# Edits to a minibinder against holo-[acyl-carrier protein] synthase

The target was holo-[acyl-carrier protein] synthase from Bacillaceae.

Target sequence: MIMGIGIDITELERWHDNKVSRKVFTHSELQWCKGEPDKYAIIWSIKEAVVKALGTGFRNNITWRDIEVINYQNNYLVKLSENVMNTFKINYNRDVFWVNVTKTNDMVLAQVIWERY

Starting minibinder sequence: MASKIIRAVKEMKDEVEELLRESDRNKPEKQEGKEDARRRARVLRLLQKHSPELAKAIVEYIEEAKEEGEEDPEEELKEALDDLRDI

Folding the sequences together gives this model.
Amino acid sequence: MIMGIGIDITELERWHDNKVSRKVFTHSELQWCKGEPDKYAIIWSIKEAVVKALGTGFRNNITWRDIEVINYQNNYLVKLSENVMNTFKINYNRDVFWVNVTKTNDMVLAQVIWERY
Amino acid sequence: MASKIIRAVKEMKDEVEELLRESDRNKPEKQEGKEDARRRARVLRLLQKHSPELAKAIVEYIEEAKEEGEEDPEEELKEALDDLRDI
Repeated sequence: MIMGIGIDITELERWHDNKVSRKVFTHSELQWCKGEPDKYAIIWSIKEAVVKALGTGFRNNITWRDIEVINYQNNYLVKLSENVMNTFKINYNRDVFWVNVTKTNDMVLAQVIWERY
Repeated sequence: MASKIIRAVKEMKDEVEELLRESDRNKPEKQEGKEDARRRARVLRLLQKHSPELAKAIVEYIEEAKEEGEEDPEEELKEALDDLRDI
């Protein structure tokens, strides 16, 4: 069953400035991005799309770091904090977050589907 | 107008939902590691199949907002994308 869908798009050019990276990005995400604007845009768009799929925005004490994005050979996995998992009763035995990322010209498109068995 | 975006998302959702129903969801999750990887690849291919139409619809929406004099096209897009929660 699809529990939610999130779509986000952002312009790569907006990511030349790294001012917000420490409050939004985890240590592991920063190590992966290594200052590359397109990688910051990818991580940001996935987090935005996940929040939209959950349907809550950044409310109920949910912050950017509650959603960690892990890159695995062009695949993207989402690791959720205990706060998010408890709030939405998420269990990895039954809940899956499908993530796809596409670049079009100077933009990044993130598609997230939240499935619950 | 956001109708093209909504239609593109509905088309994507319908195909993914069909795939999820046809996949072997009744099998125990841990005994089917190779089938989990194949199911994952099929879902990702569907998302990738639909991404060009979705990206085009979004770009067209942003361009239309700019022609209408919208100062912040991304804010107008956020409103359109909020409607997706109810699909």

However plausible, all structures and binding effects described here were predicted, and none was measured.

## Mutant 1: M to F at position 12

M to F at position 12 was predicted to be strongly unfavorable for binding. In the starting design, the initial incumbent, M12 of helix 1 grazed target I5, I7, Q111 and I113. The mutant could not be placed reliably on the target. A rigid ring may fit poorly where flexible methionine can adapt.

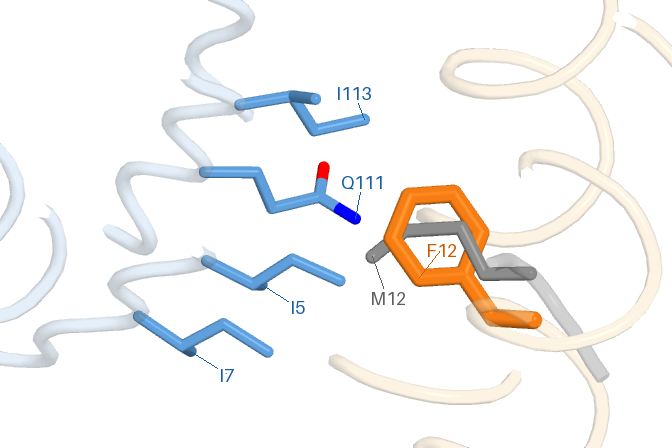
M to F at position 12 near target I5, I7, Q111 and I113, with the old side chain gray, the new one orange and target residues blue. Only one of the repeated predictions is pictured each time, with dashes for its possible hydrogen bonds; the discussion ignores those that don't recur across predictions.

## Mutant 2: V to M at position 16, L to T at 47, V to R at 59

This mutant was scored against the incumbent, and its predicted binding was far worse. Binder V16 (helix 1) had rested on target I113, while helix 2 had set L47 against target N100 and I113, and V59 against M107. No dependable complex emerged. Disrupted nonpolar packing was a plausible cause, but no single edit could be blamed.

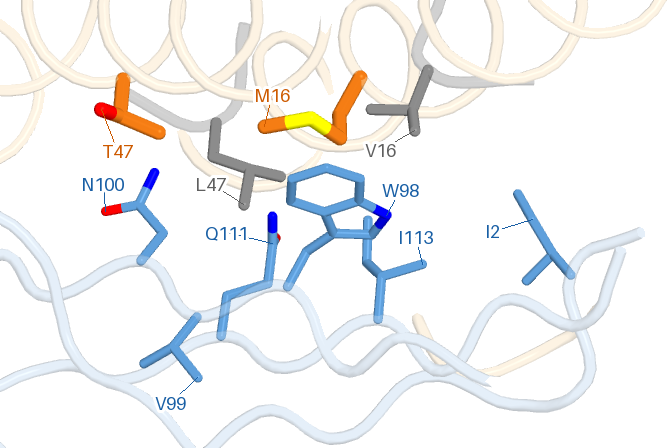
The edits at positions 16 and 47, with target I2, W98, N100, Q111 and I113.

## Mutant 3: M to N at position 12, L to F at 20, R to K at 25

This combination was expected to bind much less avidly than the incumbent. In helix 1, M12 had skimmed the target, L20 had leaned on target E115, and R25 had lacked a lasting partner. The mutant's placement was uncertain. Polar asparagine and bulky phenylalanine were likelier causes than the conservative lysine, although none was isolated.

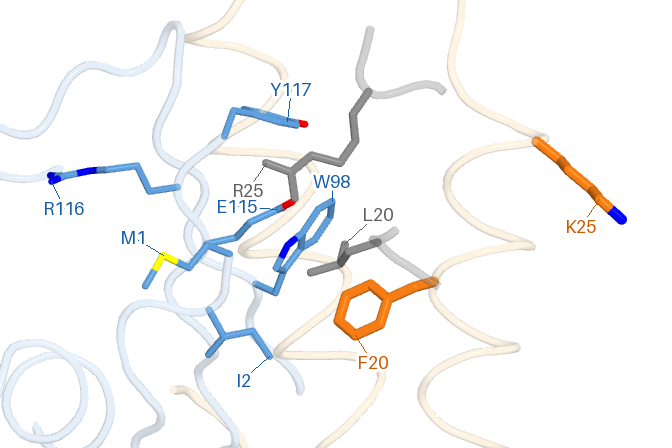
The edits at positions 20 and 25, overlaid on the earlier pose near target I2, W98, E115 and Y117.

## Mutant 4: P to A at position 52

P to A at position 52 was computed to be unfavorable for binding. Neither residue at this helix 2 site engaged the target consistently. Elsewhere, binder V9 gained contact with target I7, and binder D82 a salt bridge with target K52. These gains did not explain the decline; proline may have helped shape the binder's backbone.

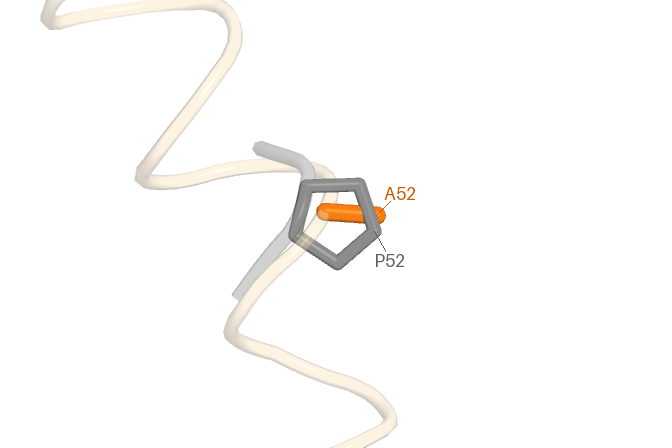
P to A at position 52, with no target residue near enough to draw.

## Mutant 5: V to E at position 59

Compared with the incumbent, this mutant's modelled binding was worse. V59 had lain against target M107, whereas glutamate only brushed T104. In this setting, the lost nonpolar contact apparently outweighed new packing and a backbone hydrogen bond that binder E74 made with target T10.

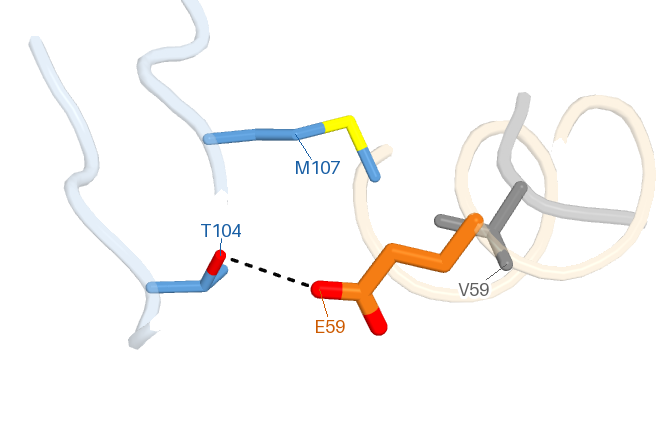
V to E at position 59, with target T104 and M107.

## Mutant 6: E to G at position 17

The glycine mutant was predicted to bind about as well as the incumbent and was not retained. E17 in helix 1 had rested against target I2, which glycine scarcely reached, and binder D24 gained contact with target Y117. Either the I2 contact mattered little or the new one offset its loss.

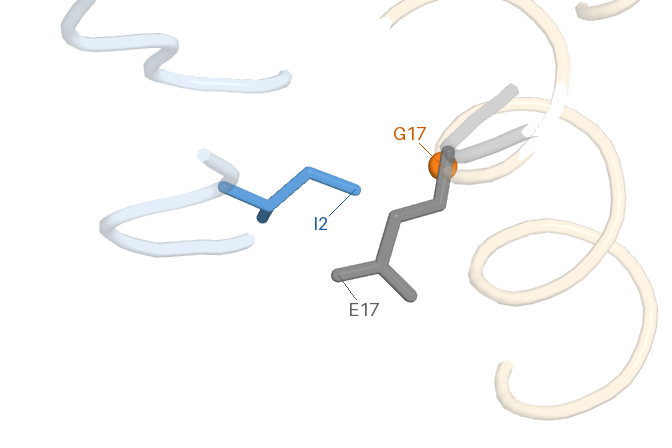
E to G at position 17, with target I2.

## Mutant 7: L to R at position 20, R to L at 40, Q to D at 48

Together, these edits were predicted to be highly unfavorable for binding. L20 had contacted target E115, and in helix 2, R40 had lain on target W98 while Q48 hydrogen-bonded to N100. Although arginine could in principle pair with E115, no trustworthy complex was obtained, and the individual effects remained unresolved.

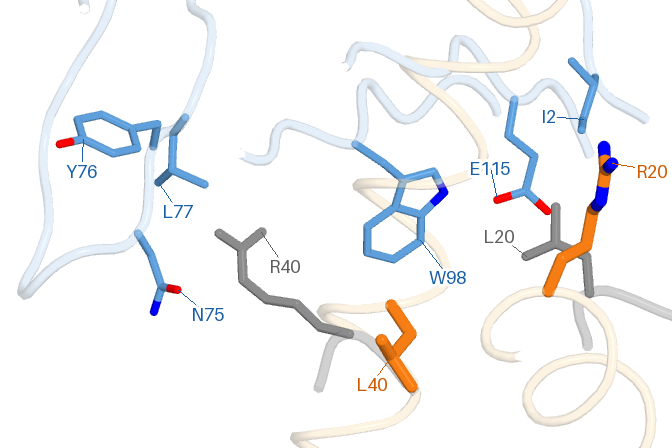
The edits at positions 20 and 40, overlaid on the earlier pose near target I2, L77, W98 and E115.

## Mutant 8: Q to Y at position 48

Against the incumbent, this mutant's computed binding was far worse. Q48 had hydrogen-bonded to target N100, and with tyrosine the binder had no well-defined position. Like aspartate in mutant 7, tyrosine may have been unable to reproduce the reach and geometry of glutamine's amide.

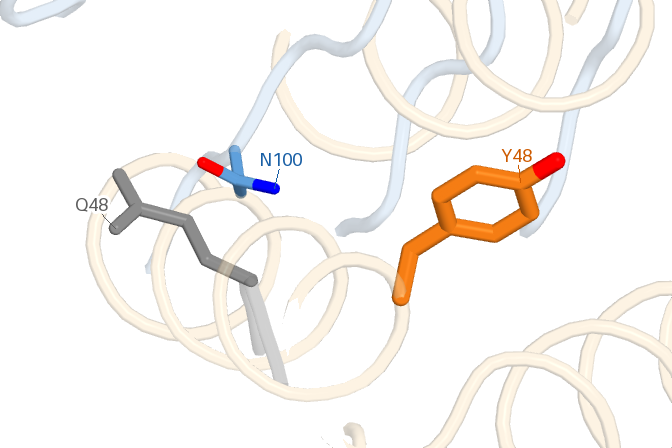
Q to Y at position 48, overlaid on the earlier pose beside target N100.

## Mutant 9: R to P at position 25

The proline mutant was expected to bind about as avidly as the incumbent, which stayed in place. R25 had no persistent partner, while proline met target Y117. Proline often disrupts helices, so a backbone penalty may have cancelled the new contact, or both effects may have been small.

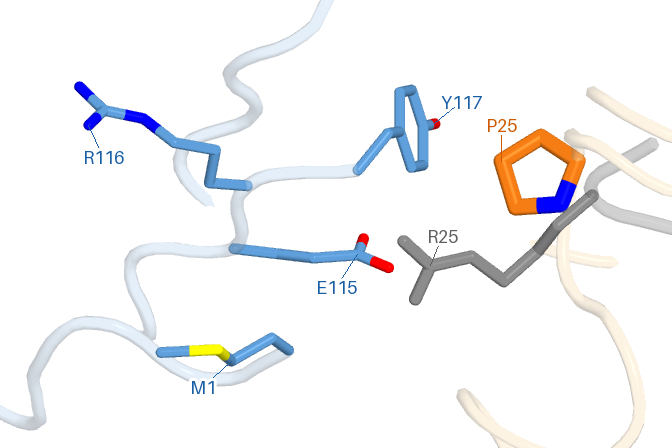
R to P at position 25, with target M1, E115, R116 and Y117.

## Mutant 10: S to G at position 51

S to G at position 51 was predicted to be favorable for binding, and the mutant became the incumbent. S51 in helix 2 had hydrogen-bonded to target T102; glycine made only glancing contact with T102, L109 and Q111. Binder P52 now settled against T102, while binder L54 lost target I7. Removing the side chain may have seated the helix better on the target's strands, outweighing the hydrogen bond.

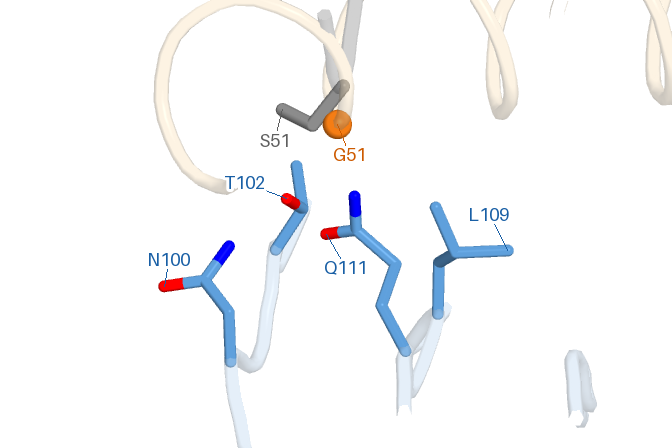
S to G at position 51, with target N100, T102, L109 and Q111.

## Mutant 11: M to F at position 12

Scored against the new incumbent, this mutant had far worse predicted binding. M12 now pressed against target Q111, and phenylalanine again left the complex poorly defined. Glycine at binder position 51 had apparently not made the ring easier to accommodate.

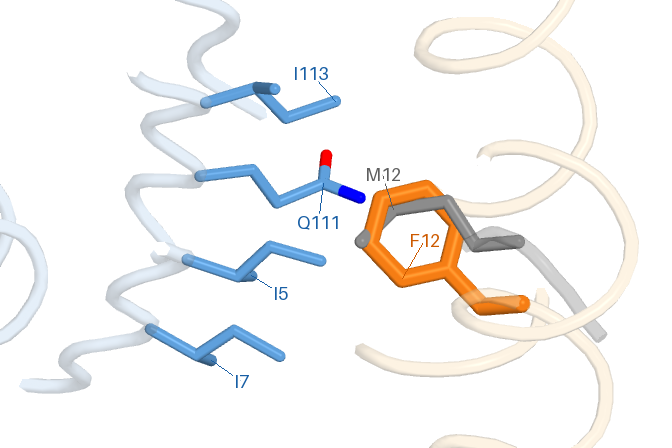
M to F at position 12, with target I5, I7, Q111 and I113.

## Mutant 12: L to Y at position 20

The tyrosine mutant was expected to bind much more weakly than the incumbent. L20 had rested against target E115, and its replacement gave no credible binding mode. This single edit implicated position 20 directly, suggesting that the site depended on leucine's particular size and shape.

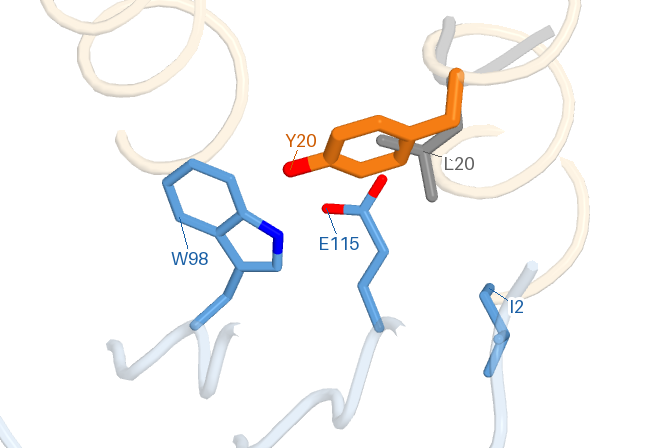
L to Y at position 20, overlaid on the earlier pose near target I2, W98 and E115.

## Mutant 13: E to W at position 74

E to W at position 74 was computed to favor binding and was carried forward. E74 in helix 3 had formed a salt bridge with target R14 in the starting design but had no stable partner in the incumbent. Tryptophan lay against target I9, E11 and M107 and hydrogen-bonded to E11. Binder V9, I58 and L77 also gained contacts with target I7, M107 and I9, respectively. The indole probably suited this patch by covering nonpolar surface while donating a hydrogen bond to its acidic neighbor.

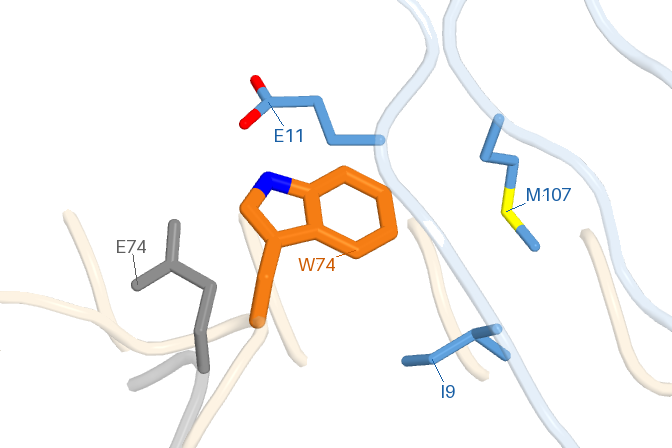
E to W at position 74, with the old binder overlaid on the new pose near target I9, E11 and M107.

## Mutant 14: K to R at position 27

This mutant's predicted binding was judged equivalent to the incumbent's, and it was set aside. K27, in the loop after helix 1, had no regular target contact. Arginine lay against target Y117 and hydrogen-bonded to it, but contacts from a flexible loop to a terminal residue may contribute little.

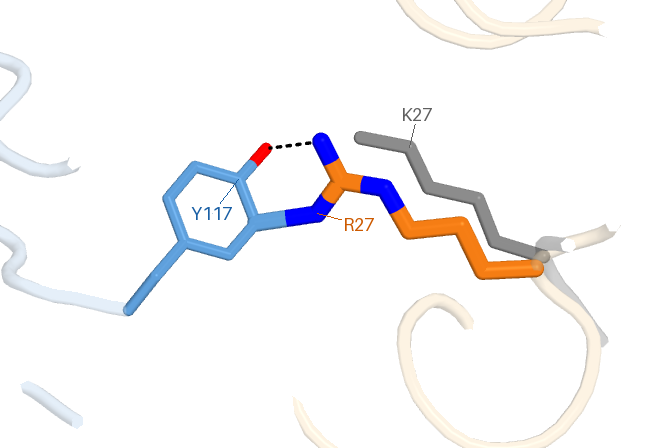
K to R at position 27, with target Y117.

## Mutant 15: L to V at position 20, K to Q at 27, R to Y at 85

This mutant was predicted to bind far less avidly than the incumbent. Position 20 traded target E115 for I2, and position 27 remained unengaged. R85, in the binder's terminal loop, had grazed target G55; tyrosine contacted target I5, G6 and K52 and hydrogen-bonded to the I5 and I7 backbone.

Binder M12 and L47 also gained contacts, but R39 lost its hydrogen bond to target Y117, L47 left target W98, and L84 left target I7. The rearrangement seemingly cost more than it added, with no edit separately accountable.

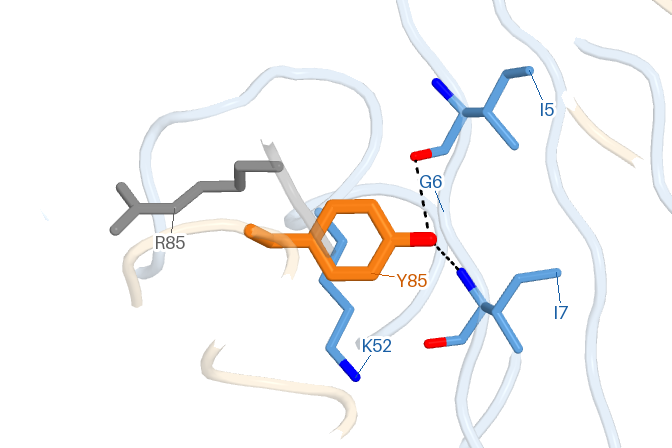
R to Y at position 85, with the old binder overlaid on the new pose near target I5, G6, I7 and K52.

## Mutant 16: K to R at position 78

K to R at position 78 was modelled as neutral for binding and was not kept. K78 in helix 3 had formed salt bridges with target D8 and E48 and lain against W44. Arginine preserved these and added contact with I9 and backbone-mediated hydrogen bonds with target I9 and K52. It also approached the positive charges of target R14 and K52, which may have offset the gains.

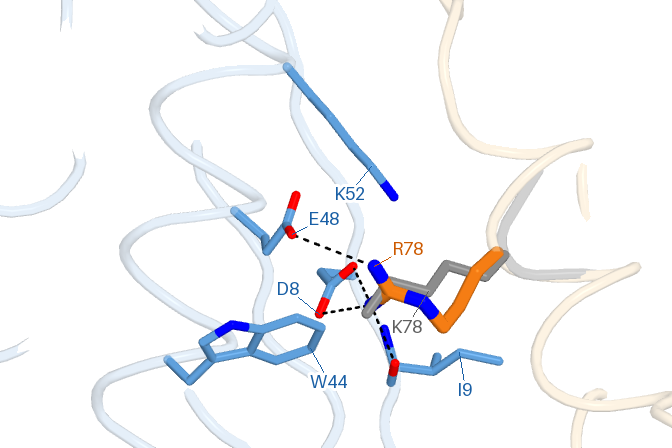
K to R at position 78, with target D8, I9, W44, E48 and K52.

## Mutant 17: D to Y at position 24, K to R at 27, V to E at 59

Scored against the incumbent, this mutant had better predicted binding and replaced it. D24 in helix 1 had been unengaged, whereas tyrosine rested on target Y117 and hydrogen-bonded to E115 and the M1 backbone. Neither residue at position 27 held a target contact. V59 had only skimmed target M107; glutamate lay against T104 and M107 and hydrogen-bonded to T104, despite the nearby negative charge of D106.

Alone, the position 27 edit had been neutral, and the position 59 edit unfavorable in the starting design. Y24 was thus a plausible contributor, but it was never tested separately, and E59 made different contacts here.

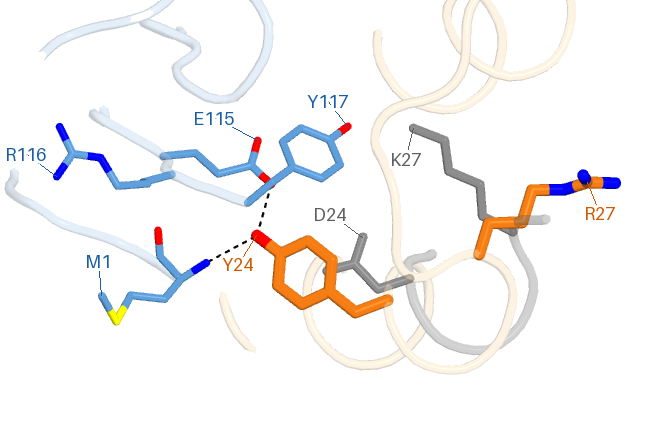
The edits at positions 24 and 27, with target M1, E115, R116 and Y117.

## Mutant 18: M to F at position 12

This mutant was expected to bind much less avidly than the incumbent and was discarded. M12 had pressed against target Q111, whereas phenylalanine only brushed I7, Q111 and I113. Binder L20, L47 and P52 gained contacts with target I2, Q111 and T102, respectively, but Y24 lost its interactions with target M1, E115 and Y117. The ring may have displaced helix 1, with consequences well beyond position 12.

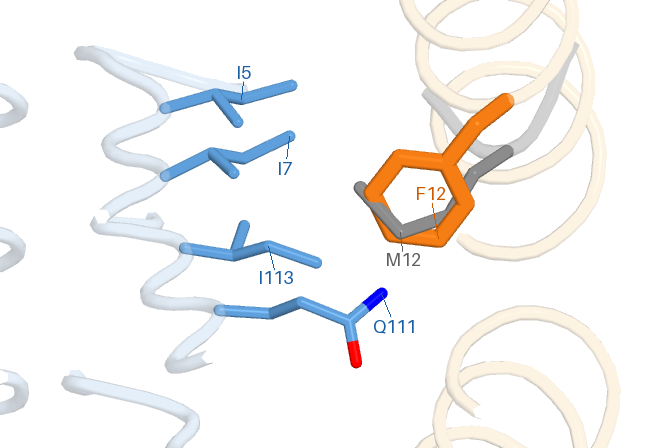
M to F at position 12, with target I5, I7, Q111 and I113.

## The resulting design

Mutant 17 was the best design overall. It carried Y24, R27, G51, E59 and W74, had a confidently modelled interface, and was predicted to bind far better than the starting design.

Final minibinder sequence: MASKIIRAVKEMKDEVEELLRESYRNRPEKQEGKEDARRRARVLRLLQKHGPELAKAIEEYIEEAKEEGEEDPWEELKEALDDLRDI

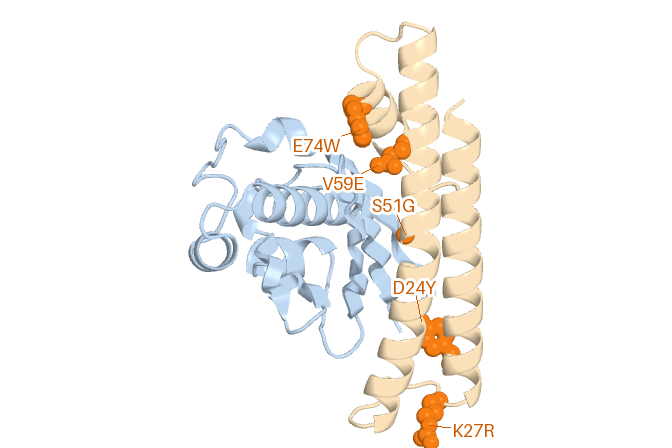
The whole final complex, with the target pale blue, the binder pale orange and side chains differing from the start as orange spheres.

## What the predictions favored against this target

The predictions favored largely aliphatic coverage of the target's strands. Binder V9, L81 and L84 met target I7; I58 and L77 met I9; V16 met I113; M12 and L54 met Q111; and R40, V43, L44 and L47 met W98. Position 51 did better with glycine than serine, and position 74 with tryptophan, which combined nonpolar contact with a hydrogen bond to target E11.

Polar contacts complemented this surface. Binder R39 and Y24 engaged target E115 and Y117, binder D72 paired with target R14, and binder E59 hydrogen-bonded to target T104, although Y24 and E59 were favored only within a combination.

The predictions argued for keeping M12, L20, Q48 and P52, and especially against the aromatic replacements tried at positions 12, 20 and 48. The single edits at positions 17, 25, 27 and 78 changed little, so added contacts alone did not ensure better predicted binding.